# Mutating a minibinder against a putative tRNA methyltransferase

The target, a putative bacterial tRNA (cytidine(34)-2'-O)-methyltransferase: MDFSTAFNIVLVEPRIPQNTGSIARLCGATDTILHLVRPFGFTIDDKHLKRAGLDYWEFVRIHYWDSLDDFLDHTAEDQRFFFTTKTKRLYTGCVFTPGDFLVFGPETRGLPEALLDWYAPQCATLPMSNPNIRSLNLAMSAAIVLYEALRQQHLPA

The starting 92-residue minibinder: GEREAIEWVYARQVALGGRALSLDQLVAIFAEAARRLGFDVSEASIRRAVAAKMDVLQITDEDGVTEKQRERIYYMLRALERQHRREEAARQ

Computed backbone of the complex, before any changes:
Amino acid sequence: MDFSTAFNIVLVEPRIPQNTGSIARLCGATDTILHLVRPFGFTIDDKHLKRAGLDYWEFVRIHYWDSLDDFLDHTAEDQRFFFTTKTKRLYTGCVFTPGDFLVFGPETRGLPEALLDWYAPQCATLPMSNPNIRSLNLAMSAAIVLYEALRQQHLPA
Amino acid sequence: GEREAIEWVYARQVALGGRALSLDQLVAIFAEAARRLGFDVSEASIRRAVAAKMDVLQITDEDGVTEKQRERIYYMLRALERQHRREEAARQ
């Protein structure tokens, strides 16, 4: 599958099938490629996906990775953006181009700290003003970042 | 295997003082680790890869948690493995 002409949303070890389902719909609607990095917190088969409300799964371009290392080994470092609460660089300060990978961690723990340290220049965050709210819902975060990337492409064109 | 190489690199870094290692010292360490893992990577490629991550690869005083340093070593060894595959492909 050619990843170079679309945006790519990457879910690392997703735990909640409803979030994955919402993001799959987002990807289908925007002609965005969905990448799922194993292991998952739910069984990935047609029956369980349909039970989670993912009837349109067949209309979404989906690529599966055996592990985070598999994904990292086969994608270009300068095209990957890692979204985390553990950085000060705002997502709106990033320049997104087609072929870029927008990478999100598991709902439970986020991306590994060592990964974020190693790839610190590629990390970005969404701002939150209430200190009692630790993070946004995964599907909301993915949608906000993707639509900023799409906004950037529509304005200059 | 890979775990043994990680422990060897960590032990070498500690033996050399654990901080402010020179590029030459780190290249020598990672060249030997690559050789032990069977990665056929040129010294020039190893030097370039190590140079790009010099600051991240140094053991710091705030790293009382040795697992963070082992993870940094792991990521470097993975980068060298990717370089090995690229250099093998280029020989075709």

The target site is helical. Leu72, Ala114, Leu115, Trp118 and Tyr119 offer nonpolar or aromatic surface, while Asp69, Asp73, Glu77, Glu113 and Asp117 supply negative charge. The binder meets it with helices 3 and 4.

All structures here are predicted, and every binding outcome is computed from them rather than measured. Each design is made from, and compared with, the best so far: the incumbent.

## Arg72→Ile

What does Arg72→Ile do in the binder's helix 4?

Prediction: The design is predicted to bind far better and becomes the incumbent. Arginine rests against target Trp118; isoleucine touches Ala114 as well, suggesting that a compact hydrophobic side chain suits this patch. Binder Val56 and Lys68 also gain contacts with target Asp117, though binder Leu57 leaves Trp118.

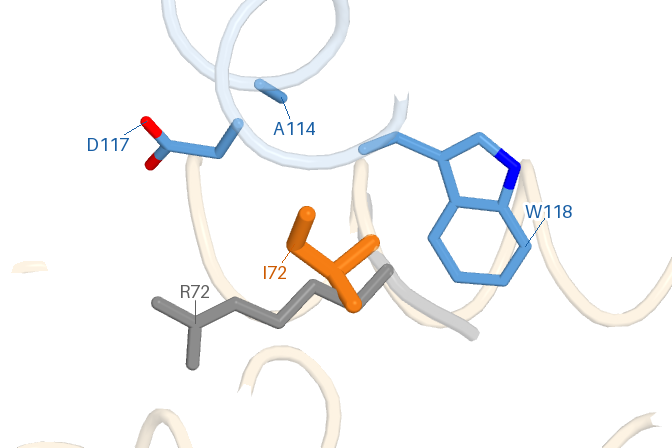
Arg72→Ile, with the old side chain gray, the new one orange, and target Ala114, Asp117 and Trp118 blue. Each close-up shows one of several predicted models, with close polar atoms joined by dashes; the discussion ignores those that don't recur across predictions.

## Met76→Gln

How does Met76→Gln fare, one turn along helix 4?

Prediction: Predicted binding is essentially unchanged, so methionine stays. The polar but similarly sized glutamine still lies against target Trp118. Binder Lys53 loses its salt bridge to target Glu77 at no evident cost.

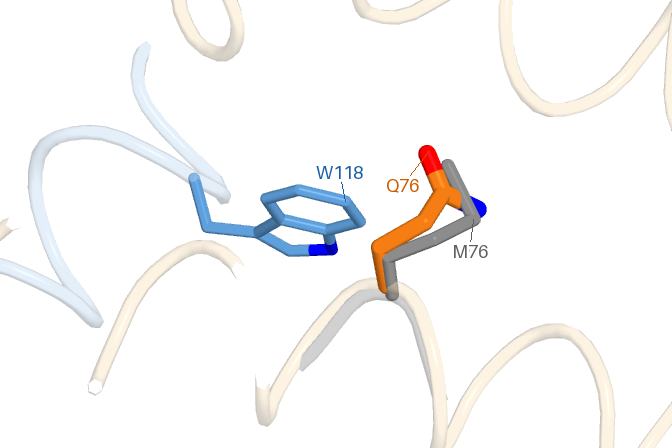
Met76→Gln beside target Trp118.

## Ala49→Leu and Val65→Lys

What comes of pairing Ala49→Leu in helix 3 with Val65→Lys in a binder loop?

Prediction: The pair outperforms the incumbent in silico, and both mutations carry forward. Position 49 has no steady target contact before or after. Lys65 forms a salt bridge with target Glu113, where valine had no lasting partner, and binder Arg78 settles against target Asp69. The new charge pair is a plausible cause, but neither mutation is tested alone.

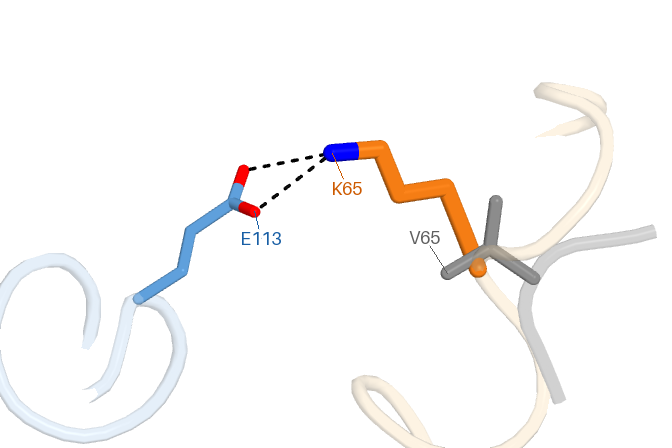
Val65→Lys with target Glu113.

## Ile72→Leu

Does the isomer swap Ile72→Leu matter to the binder?

Prediction: The design performs about the same in silico, and isoleucine remains. Leucine touches the same target residues, Ala114 and Trp118, so the exact branching seems unimportant here. Binder Arg78 no longer leans on target Asp69.

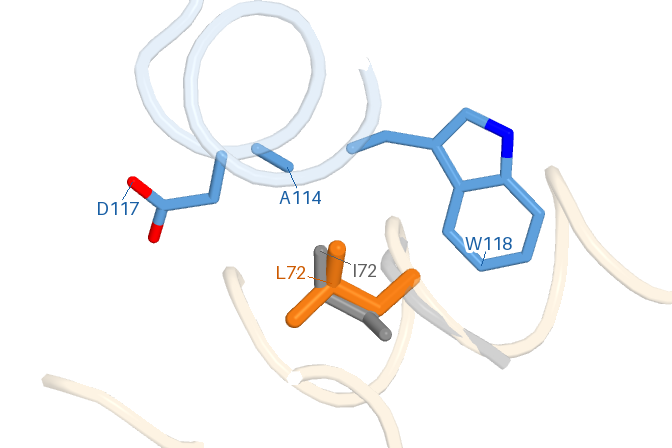
Ile72→Leu near target Ala114, Asp117 and Trp118.

## Arg78→Asp

What happens when Arg78→Asp reverses a charge on helix 4?

Prediction: The mutation is expected to hurt and is dropped. Arginine lies against target Asp69 and forms a salt bridge with Asp73. Aspartate gives up both and puts a negative charge near Asp73, probably turning attraction into repulsion.

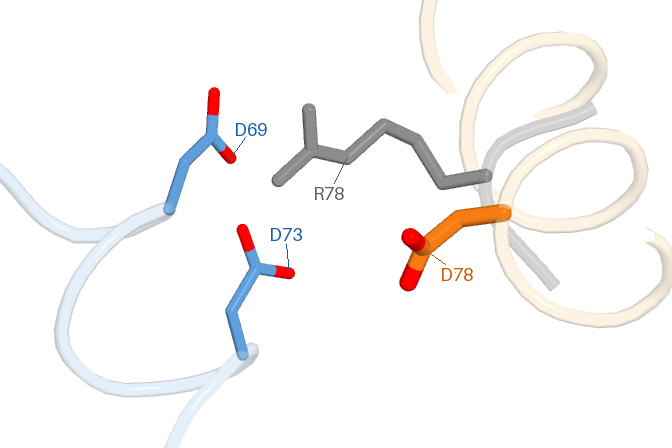
Arg78→Asp with target Asp69 and Asp73.

## Tyr75→Phe

What is the effect of Tyr75→Phe, which removes a hydroxyl from helix 4?

Prediction: Predicted binding holds about level, and the incumbent keeps tyrosine. Either ring nestles against target Ala114, Leu115 and Trp118, which suggests that the ring does the work and the hydroxyl adds little.

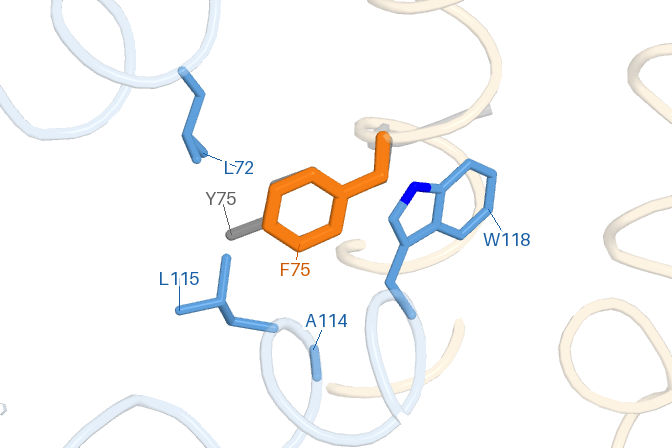
Tyr75→Phe among target Leu72, Ala114, Leu115 and Trp118.

## Glu71→Phe and Arg78→Met

How does helix 4 take the nonpolar substitutions Glu71→Phe and Arg78→Met?

Prediction: This design is a poorer predicted binder and is set aside. Phenylalanine touches target Ala114 just as glutamate does, while methionine loses arginine's hold on target Asp69 and Asp73. That loss fits the Arg78→Asp result, although Phe71 may share the blame.

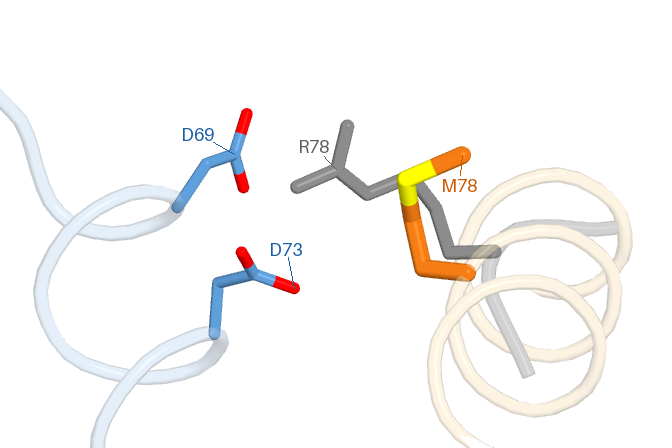
Arg78→Met alongside target Asp69 and Asp73.

## Lys68→Thr and Arg78→Asp

What if helix 4 carries Lys68→Thr together with Arg78→Asp?

Prediction: Predicted binding is greatly reduced, and the incumbent stands. In the incumbent, Lys68 forms salt bridges with target Glu113 and Asp117, and Arg78 with target Asp73. The mutant cannot be placed reliably on the target, so its contacts are unknown. Since Arg78→Asp alone costs less, losing Lys68 probably adds to the damage.

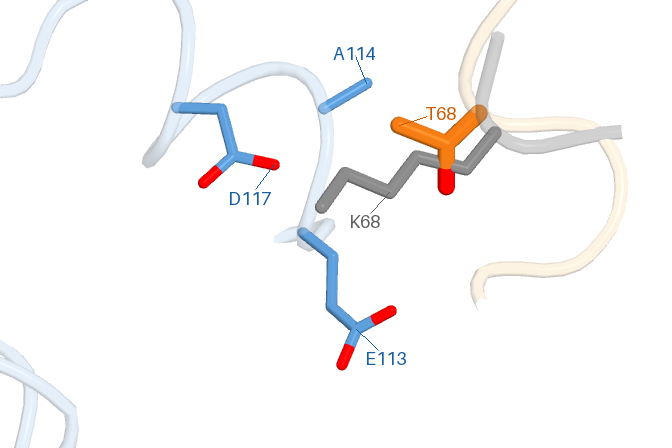
Lys68→Thr with target Glu113, Ala114 and Asp117.

## Met76→Tyr and Arg82→Asn

Where do Met76→Tyr and Arg82→Asn, both on helix 4, leave the binder?

Prediction: It underperforms by a wide margin in silico, and neither mutation is kept. Tyrosine preserves methionine's contact with target Trp118, but the short, neutral asparagine only grazes target Asp73, arginine's salt-bridge partner. The lost charge pair, the added bulk at position 76, or both could be responsible.

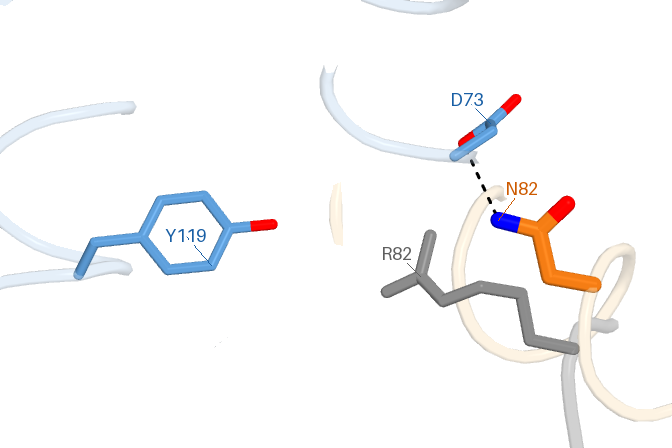
Arg82→Asn near target Asp73 and Tyr119.

## Lys53→Phe and Tyr74→Lys

What follows from Lys53→Phe in helix 3 plus Tyr74→Lys in helix 4?

Prediction: The design is a comparable predicted binder, leaving the incumbent in place. Phe53 stays against target Trp118 but loses lysine's hydrogen bond to that residue's backbone. Lys74 replaces tyrosine's hydrogen bond and packing at target Asp69 with a salt bridge. Elsewhere, binder Val56 parts from Trp118, and binder Arg82 loses its bridge to target Asp73. Gains and losses may cancel.

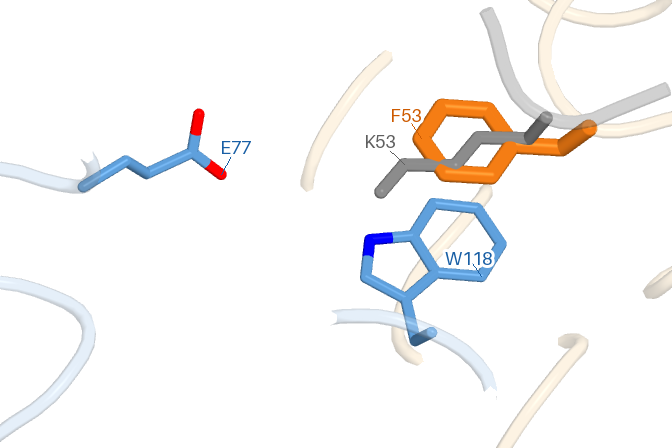
Lys53→Phe with target Glu77 and Trp118.

## Tyr75→Trp

How does the larger ring of Tyr75→Trp affect the binder?

Prediction: The design is predicted to bind far worse, so tyrosine stays. Tryptophan retains target Leu115 and Trp118 but trades Ala114 for the target's Leu72. Given that phenylalanine is tolerated, the double ring may be too large to sit well here.

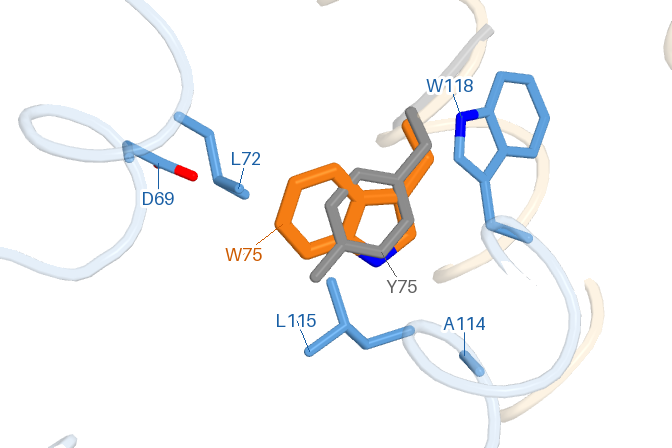
Tyr75→Trp amid target Asp69, Leu72, Ala114, Leu115 and Trp118.

## Tyr74→Arg

What does Tyr74→Arg do on helix 4?

Prediction: Predicted binding is improved, making this the new incumbent. Tyrosine touches target Asp69 and hydrogen-bonds to it, whereas arginine forms a salt bridge. A positive charge appears to suit this acidic spot, which hints that Lys74 offsets a cost of Phe53 in the earlier pair.

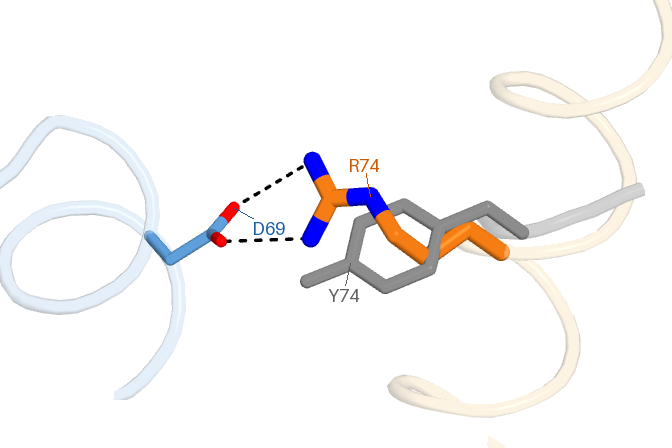
Tyr74→Arg beside target Asp69.

## Lys53→Ile

How does Lys53→Ile in helix 3 compare?

Prediction: It is expected to hurt severely and is discarded. In the incumbent, lysine pairs with target Glu77, lies against Trp118 and hydrogen-bonds to its backbone. Isoleucine's side chain can make neither polar interaction, a possible explanation, but the modelled complex is too uncertain to show its contacts.

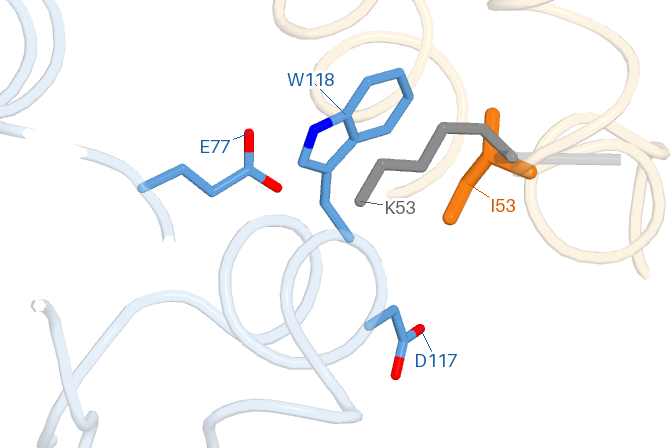
Lys53→Ile with target Glu77, Asp117 and Trp118.

## Ile72→Pro

What results when Ile72→Pro places proline in helix 4?

Prediction: The design is a much poorer predicted binder, and isoleucine is retained. Proline keeps target Trp118 but loses Ala114. Binder Val56 and Lys68 lose interactions with target Asp117, and Lys68 also leaves Ala114, while binder Leu57 regains Trp118. Proline lacks the backbone hydrogen-bond donor that helices rely on, so distortion is a likely cause.

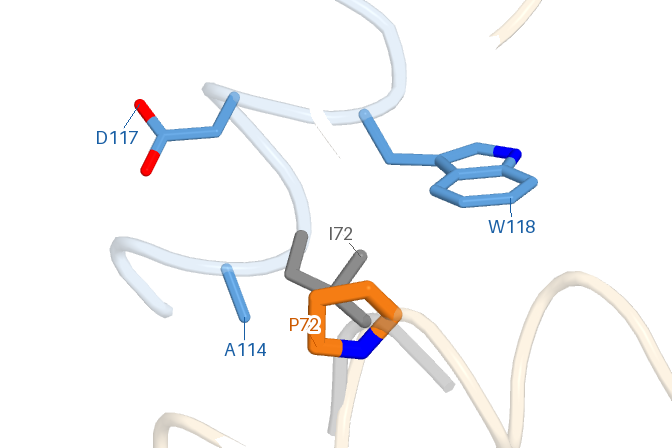
Ile72→Pro next to target Ala114, Asp117 and Trp118.

## Lys53→Val

What does Lys53→Val do in helix 3?

Prediction: The design underperforms heavily in silico, so lysine stays. Valine still touches target Trp118, but the backbone hydrogen bond and the salt bridge to target Glu77 disappear. As with isoleucine, a short, branched side chain seems unable to replace lysine's reach and charged tip.

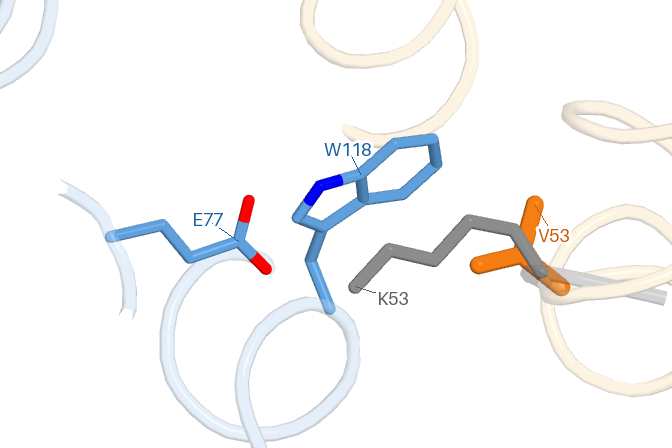
Lys53→Val near target Glu77 and Trp118.

## The resulting design

The best design overall carries Ala49→Leu, Val65→Lys, Arg72→Ile and Tyr74→Arg: GEREAIEWVYARQVALGGRALSLDQLVAIFAEAARRLGFDVSEASIRRLVAAKMDVLQITDEDGKTEKQREIIRYMLRALERQHRREEAARQ

It is predicted to bind far better than the start, and its interface is modelled with confidence. Neither Leu49 nor Lys65 makes a steady target contact in this model, so their contribution remains unresolved.

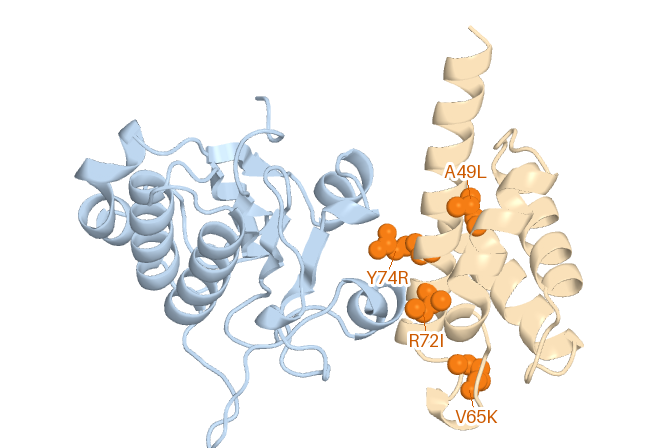
The whole final complex, with the target pale blue, the binder pale orange and side chains that differ from the start as orange spheres.

## What this target wants

The predictions favor close packing around target Ala114, Leu115 and Trp118. On the binder, that means isoleucine or leucine at 72 and tyrosine or phenylalanine at 75, supported by Val56, Glu71 and methionine or glutamine at 76.

Around this patch, they favor long, positive side chains. Binder Lys68 meets target Glu113 and Asp117, while binder Arg74, Arg78 and Arg82 cover target Asp69 and Asp73. Binder Lys53 reaches target Glu77 and the backbone of Trp118.

They disfavor proline at binder position 72, tryptophan at 75, isoleucine or valine at 53, and an acid at 78. Paired mutations that remove the positive charge at 68, 78 or 82 also reduce predicted binding, though each mutation's share is uncertain.